# Substitutions in a minibinder directed at a germin-like protein

A proline, the second of a consecutive pair in a surface loop, marked the binding site on the target, a germin-like protein from flowering plants. Beside it lay strands rich in phenylalanine and leucine, bordered by polar loops. All structures and outcomes described here were predicted by computation, and none was measured.

Target sequence: MDVNTEDFFFSGLNKPGNTSNRLGSNVTAVDVNKIAGLNTLGISLARIDFAPYGLNPPHMHPQATEVLTVIEGTLLVGFVTSNPQNRLIFKVLNAGDVFVFPEGLIHFQFNRGHKNAVAIADLE

Starting binder, 81 residues: NLPPEAVKRIKKAEKEIDNLNYSPQQKQKMKQSLLAIAFILKNELGAEDIEVKVDPEGNIYIIGTRGDKVRRIKLSPESLQ

This is the structural model for those sequences.
């Protein structure tokens, strides 16, 4: 079974997603459906676009830790710790800042600013 | 600094979540999401009041208001599994 360069390649993640929706955010996922060579490697990534006041609402990844890097703008990010503590851990990130969302925890990102924001999220 | 009425509504919503037909783990995640959303509405959007609505299908909507400004956020069960 031959492998090809194209099995490990994807272009176009520099293009903004459409944030004209009720949330003001968009997730452009790059997973095995975009890069066949990710099959069985247990990783993926996404570009996340945020209009002003855009929200990626609380959600979780049952079997993945997420590492988020802010590429453009400013984002308020956070997660809620496990029961019984249920504490909100949060931080305001600027471009170049990195934050980790532990596996299985409810987390979110919110653009508190008046300018667009962009993040790249890696899941493993 | 939520008004006492908003705190009361949040506590009522948590009890309503307990009555939904979801697993204990899903209900826990729903309550954690409610906490995060309430924080965003209050702390970042300046909501003076927060309402929580549950439709017949079990979808949860958190509504923050400040004067005539309204922000509505749906809590999707799919994203909590």
């Amino acid at each position: 079974m031959d492998v090809n360069t194209e099995d490990f390649f994807f272009s176009g993640l520099n293009k903004p997603g459409n944030t004209s929706n009720r949330l003001g955010s968009n997730v452009t996922a790059v997973d095995v459906n975009k890069i066949a060579g990710l099959n069985t490697l247990g990783i993926s990534l996404a570009r996340i676009d945020f209009a002003p006041y855009g929200l990626n609402p609380p959600h979780m990844h049952p079997q993945a830790t997420e590492v988020l890097t802010v590429i453009e703008g400013t984002l308020l990010v956070g997660f809620v710790t496990s029961n019984p503590q249920n504490r909100l851990i949060f931080k305001v990130l600027n471009a170049g800042d990195v934050f980790v969302f532990p596996e299985g925890l409810i987390h979110f990102q919110f653009n508190r600013g008046h300018k667009n924001a962009v993040a790249i999220a890696d899941l493993e | 600094n939520l008004p006492p009425e908003a705190v009361k509504r949040i506590k009522k919503a948590e009890k309503e979540i307990d009555n939904l037909n979801y697993s204990p783990q899903q209900k826990q995640k729903m309550k954690q999401s409610l906490l995060a959303i309430a924080f965003i509405l209050k702390n970042e959007l300046g909501a003076e009041d927060i309402e929580v609505k549950v439709d017949p299908e079990g979808n949860i909507y958190i509504i923050g208001t400040r004067g005539d400004k309204v922000r509505r956020i749906k809590l999707s069960p799919e994203s909590l599994q």

The binder laid its second helix across the site, with further contacts from its third strand and the following loop. Each mutant was built on the current lead, initially the starting binder, and compared with it.

## 1. Q28H and E44D

With Q28H and E44D, the predicted association with the target deteriorated sharply. Binder Glu44 had formed a salt bridge with target Arg112 while resting against Leu76 and Phe110. Aspartate, one methylene shorter, kept only Phe110, suggesting that charge was of little use without reach. Binder His28 gained a hydrogen bond to target Asn83, but binder Lys29 and Leu45 lost contacts, and neither substitution was tested alone.

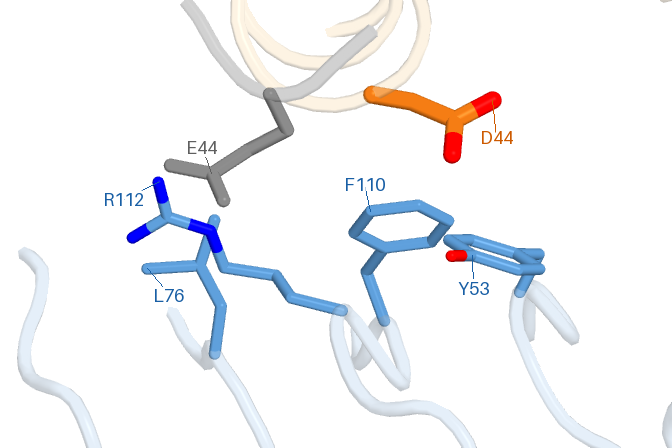
E44D near target Leu76, Phe110 and Arg112, with the old side chain in gray, the new one in orange and target residues in blue. In every panel, a dashed line is a polar contact in that particular model; only those that persist from model to model count as bonds in the text.

## 2. A36I and L45Y

In silico, A36I and L45Y lowered affinity for the target. Binder Ile36 extended the alanine's contact with target Phe108 to Pro58 and Val80. At the end of the same helix, Tyr45 gave up the leucine's contact with target Phe110 and found no lasting replacement. Either that loss or crowding around the isoleucine could have been responsible.

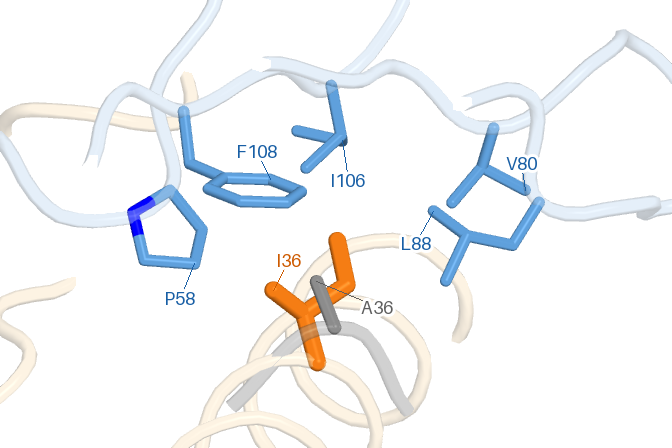
A36I among target Pro58, Val80 and Phe108.

## 3. A36F and S79W

In terms of binding the target, A36F and S79W were predicted to make the binder far inferior to the current lead. Binder Phe36 reached target Pro58 and Leu88 as well as Phe108. In the binder's loop, Trp79 only grazed the target and lost the serine's main-chain hydrogen bond to target Met60. Binder Gln28 and Gln32 also shed contacts, so the bulky rings may have disturbed the seating of the helix.

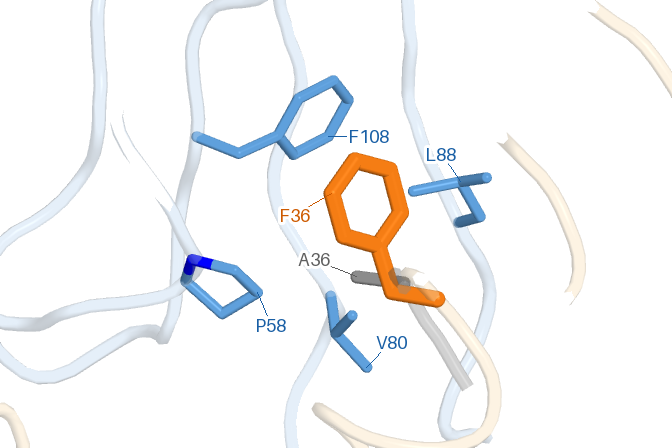
A36F beside target Pro58, Leu88 and Phe108.

## 4. Q32M and S79T

Against the target, the Q32M/S79T mutant was predicted to perform worse than the current lead. Binder Gln32 had lain against target Val80 and Ile106 while hydrogen bonding to Asn86 and the Thr81 backbone. Methionine, similar in length but lacking the amide, touched Val80 and Asn86 without either bond. Binder Thr79 also lost the main-chain bond to target Met60, so both substitutions plausibly cost polar anchoring.

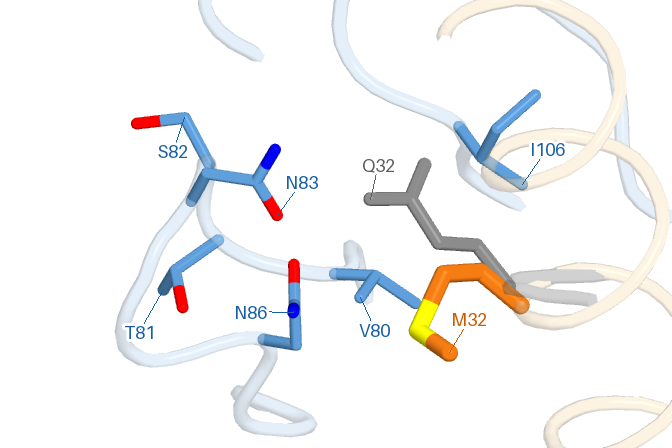
Q32M with target Val80, Thr81, Asn86 and Ile106.

## 5. K29R, Q32H and L45F

Following K29R, Q32H and L45F, the complex showed essentially unchanged predicted binding, and the current lead was retained. Binder His32 preserved much of the glutamine's role, including the hydrogen bond to target Asn86. Arg29 lost the lysine's bond to the target Gly104 backbone but added Met60 to its Ile106 contact. Phe45 left target Phe110. These losses were apparently either inexpensive or offset by the new packing.

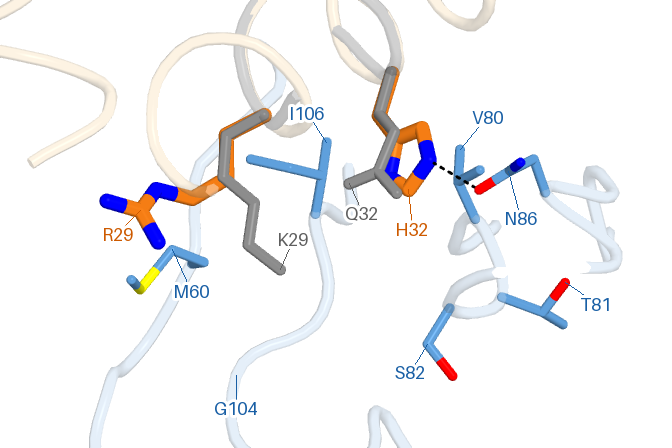
Q32H and K29R near target Met60, Val80, Asn86, Gly104 and Ile106.

## 6. Q32S, L35Q and I40V

With Q32S, L35Q and I40V, the modelled association deteriorated. Binder Ser32 still met target Val80 and Ile106 but was probably too short for the glutamine's hydrogen bonds, which disappeared. Binder Val40 retained the isoleucine's partners, target Phe108 and Phe110, and position 35 remained peripheral. The polar losses, which included the bond from binder Lys29 to target Gly104, offered the simplest explanation.

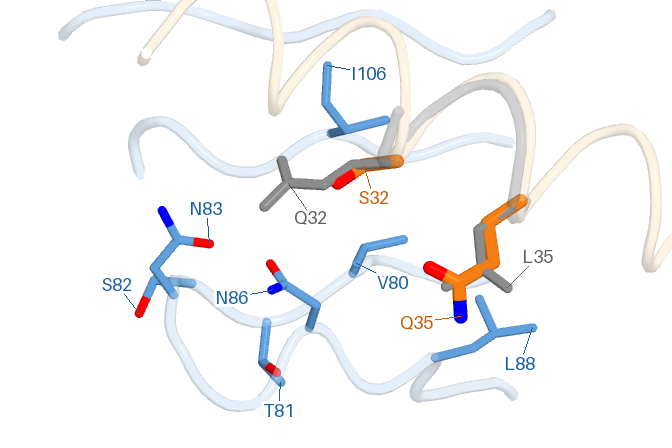
Q32S and L35Q facing target Val80, Thr81, Asn86 and Leu88.

## 7. Q28E and S79Y

In silico, Q28E and S79Y raised affinity for the target. Binder Tyr79 kept the main-chain bond to target Met60 and added contact with His59, while binder Leu75 settled against target Pro58. Glu28 touched target Asn83 just as the glutamine had. The broader coverage of the proline-bearing loop was the likelier source of the gain, although it was not isolated. This mutant became the current lead.

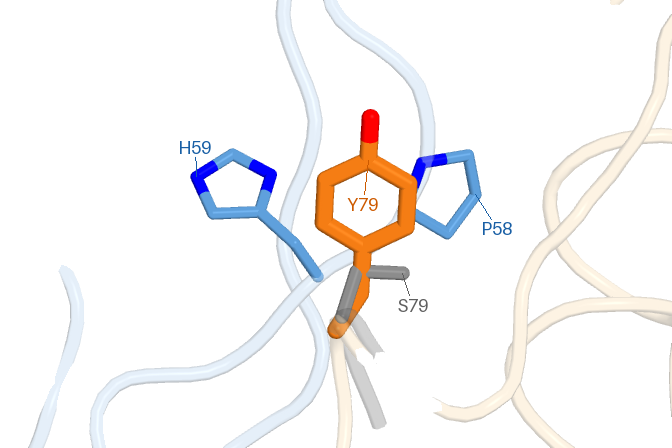
S79Y beside target Pro58 and His59.

## 8. L45I and R72E

In terms of binding the target, L45I and R72E made the binder inferior to the current lead in the predictions. Binder Ile45, branched closer to the backbone than leucine, only brushed target Phe110. Position 72, on the binder's third strand, stayed marginal to target Arg22, so the charge reversal yielded no salt bridge. Neighboring binder Arg71 also lost its hydrogen bond to the target Leu23 backbone.

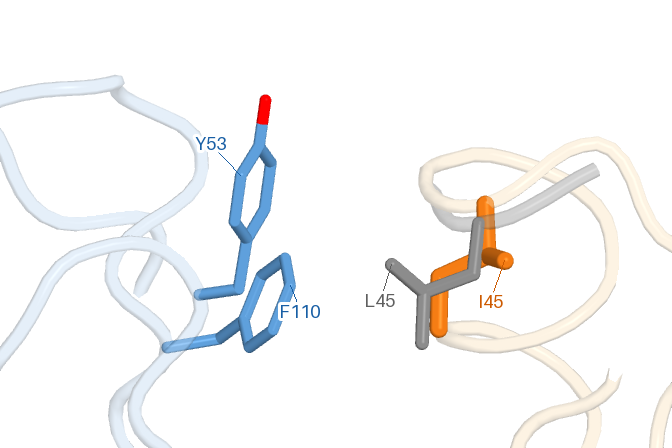
L45I near target Tyr53 and Phe110.

## 9. Q32Y and L35W

Against the target, the Q32Y/L35W mutant was predicted to perform far worse than the current lead. No reliable binding geometry emerged, so its contacts could not be assigned. Large rings on adjacent turns of the binder helix may not have fitted against target Val80 and Asn86, where Gln32 had bonded and Leu35 had made only glancing contact.

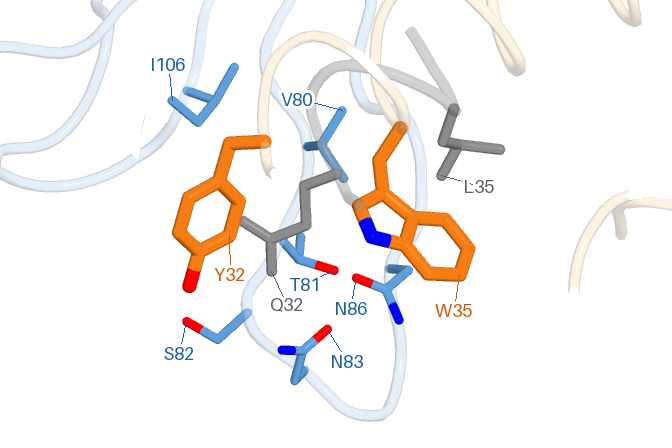
Q32Y and L35W with target Val80, Thr81, Asn86 and Ile106.

## 10. E44Y and R72Q

Following E44Y and R72Q, the complex showed impaired predicted binding. Binder Tyr44 lay against target Leu76, Phe110 and Arg112 but could not form the glutamate's salt bridge. Binder Gln72 gave up only a faint contact with target Arg22. Together with E44D, this suggested that position 44 benefited from both length and negative charge.

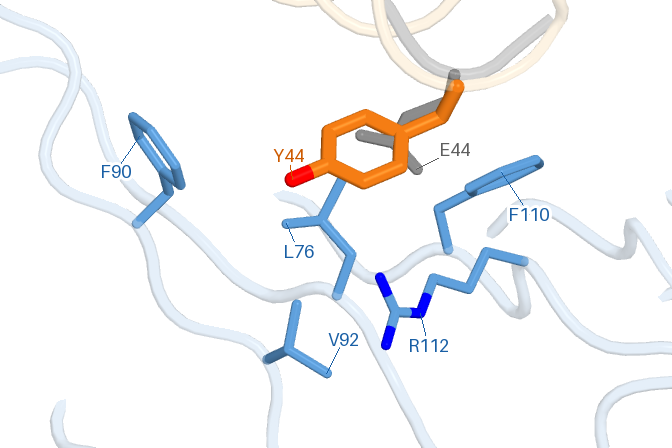
E44Y against target Leu76, Phe110 and Arg112.

## 11. P24A, L35Q and A36V

With P24A, L35Q and A36V, the predicted association improved. Binder Val36 met target Pro58 and Phe108, as alanine had in the current lead, and may have filled the space between them more snugly. Neither Ala24, early in the helix, nor Gln35 made persistent contact, and binder Gln32 lost its Thr81 bond and Ile106 contact on the target. The contacts therefore did not clearly explain the gain. All three substitutions were carried forward.

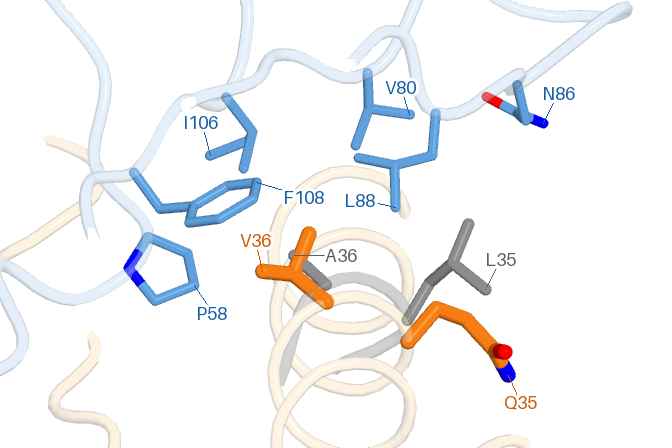
A36V and L35Q near target Pro58, Asn86 and Phe108.

## 12. Q32F and F39I

In silico, Q32F and F39I greatly lowered affinity, and the binder could not be placed on the target with confidence. The pair removed both the amide that had bonded to target Asn86 and the ring that had covered target Leu88 and Phe90. Simultaneous loss of polar and hydrophobic anchors probably left the helix poorly located.

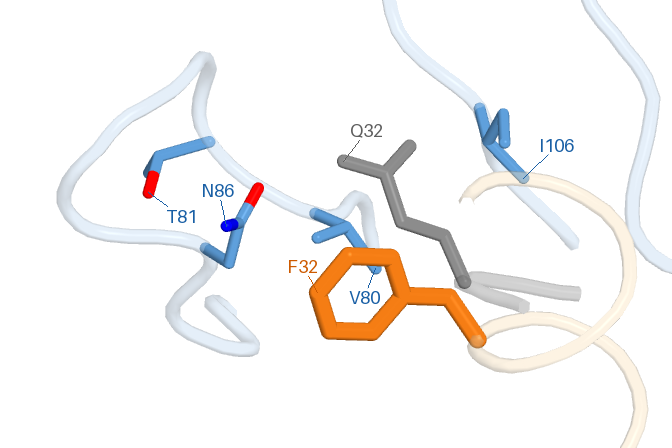
Q32F with target Val80, Thr81, Asn86 and Ile106.

## 13. Q32V, V36G and F39M

In terms of binding the target, Q32V, V36G and F39M left the binder far inferior to the current lead, as modelled. The binder adopted a different pose, with Val32 against target Leu23 and Pro57 instead of Val80 and Asn86. Gly36 scarcely reached target Pro58, and Met39 had no stable partner. Trimming successive turns of the helix, with glycine also disfavoring helical structure, presumably erased the original fit.

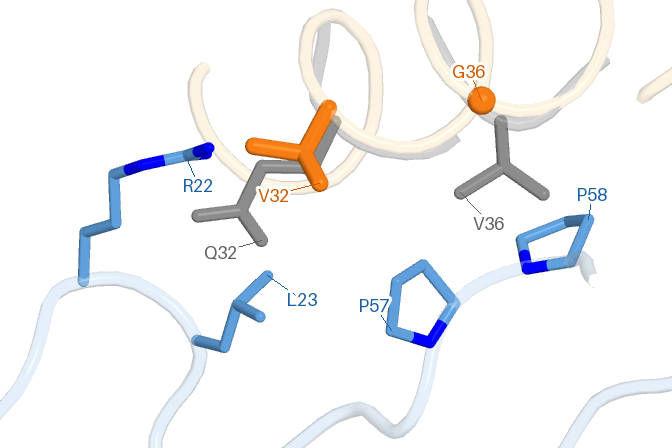
Q32V and V36G near target Leu23, Pro57 and Pro58, with the previous binder superimposed on the new pose.

## 14. F39M and I40V

Against the target, the F39M/I40V mutant was predicted to perform much worse than the current lead. Binder Met39 only skimmed target Leu88 and Phe108, whereas phenylalanine had sat firmly on Leu88 and Phe90. Val40 kept target Phe110 but lost Phe108. Although both replacements were hydrophobic, they apparently covered this aromatic surface too thinly, and a new hydrogen bond from binder Glu28 to target Asn86 did not compensate.

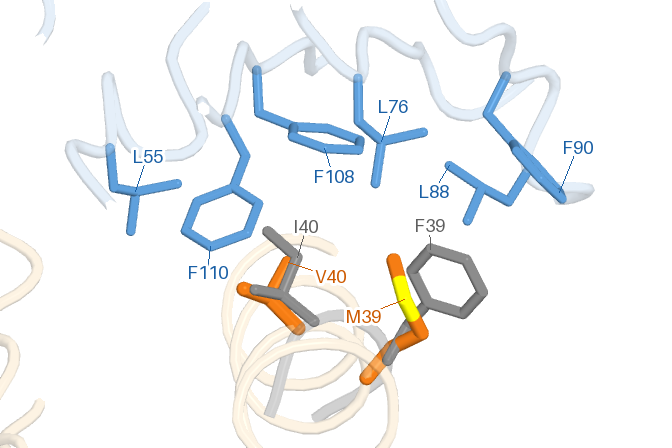
I40V and F39M over target Leu88, Phe90, Phe108 and Phe110.

## 15. K29I and Y79Q

Following K29I and Y79Q, predicted binding was impaired. Binder Ile29 retained target Ile106 but lost the lysine's Met60 contact and Gly104 backbone bond. Gln79 made only slight contact with target Pro57 and His59, where the tyrosine had rested, and lost the main-chain bond to Met60. Both substitutions thus appeared to loosen the hold on the target loops.

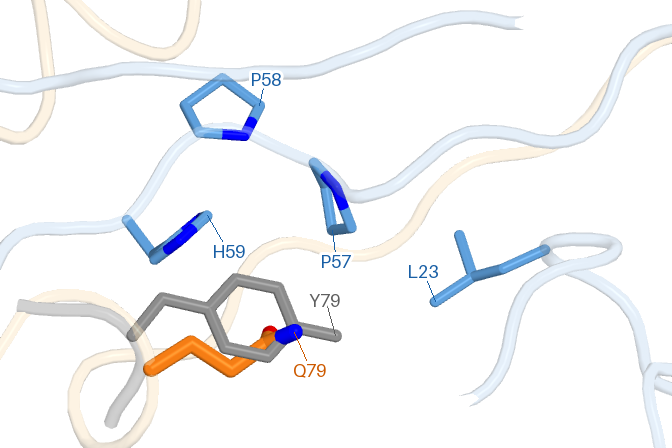
Y79Q beside target Pro57 and His59.

## 16. I37L and N59Y

With I37L and N59Y, the computed association improved. Binder Leu37 met target Pro58 as isoleucine had, and position 59, on the binder's second strand, stayed out of steady contact. Elsewhere, binder Gln32 recovered target Thr81 and Ile106, and Gln35 bonded to the target Asn86 backbone, although Tyr79 lost its Met60 bond. Leucine's greater helix propensity or a small shift in seating may have helped indirectly. This mutant became the current lead.

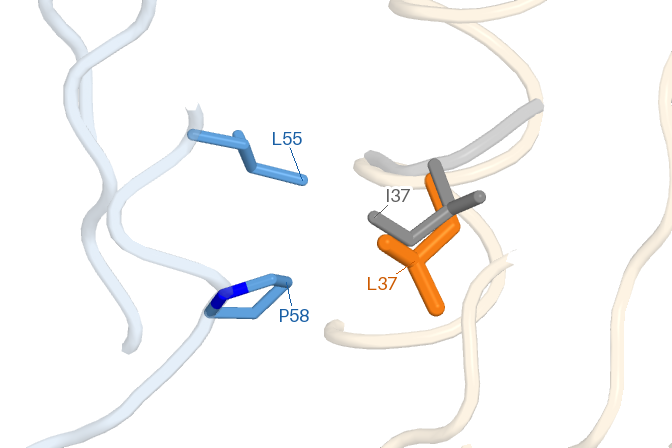
I37L near target Leu55 and Pro58.

## 17. E16D, K29H and L80F

In silico, E16D, K29H and L80F lowered affinity for the target. Binder His29 kept target Met60 and Ile106 but lacked the lysine's bond to the Gly104 backbone. Binder Phe80 only grazed the target, while neighboring Tyr79 exchanged target Ile106 for Pro57. Position 16, in the first helix, remained outside the interface. The missing bond may have contributed, although the K29R mutant had tolerated its loss.

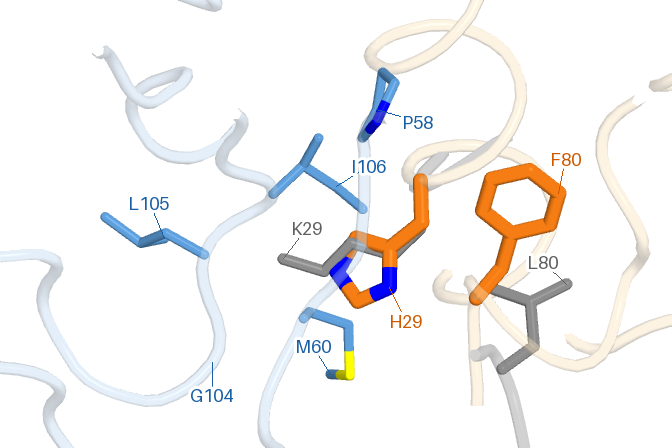
K29H and L80F near target Pro58, Met60, Gly104 and Ile106.

## The final design and the preferences of the site

Mutant 16 was the best design overall. It carried P24A, Q28E, L35Q, A36V, I37L, N59Y and S79Y, and was predicted to bind far better than the starting binder, through a confidently modelled interface.

Final sequence: NLPPEAVKRIKKAEKEIDNLNYSAQQKEKMKQSLQVLAFILKNELGAEDIEVKVDPEGYIYIIGTRGDKVRRIKLSPEYLQ

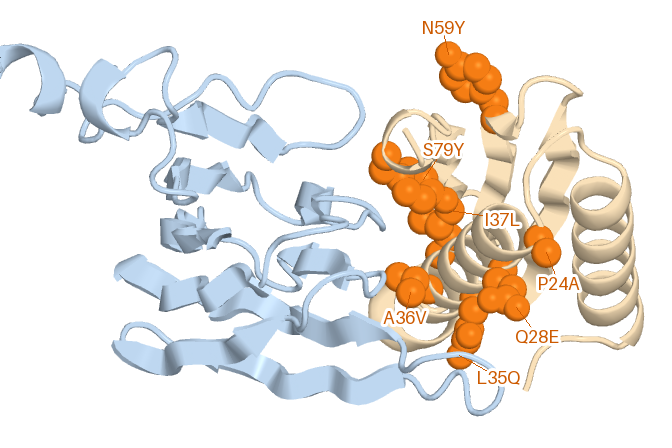
The final complex, with the target in pale blue, the binder in pale orange and side chains that differ from the start as orange spheres.

Because substitutions were always combined, preferences at single positions remained inferences. The predictions favored a hydrophobic helix face, with an aromatic ring at binder position 39 over target Leu88 and Phe90, and isoleucine at 40 over Phe108 and Phe110. Binder Val36 and Leu37 suited target Pro58, and Leu45 maintained contact with Phe110.

Around this core, they favored polar side chains with sufficient reach. Binder Gln32, with histidine a possible alternative, bonded to target Asn86, and Glu44 paired with target Arg112. A long basic residue suited binder position 29, while binder Arg71 held the target backbone at Leu23 and Tyr53. Tyrosine was the preferred residue at binder position 79, against target His59.

The predictions disfavored mutants with a nonpolar, very short or tyrosine side chain at binder position 32, a shortened or neutral one at 44, glycine or residues larger than valine at 36, and, consistently by a wide margin, those lacking the ring at 39.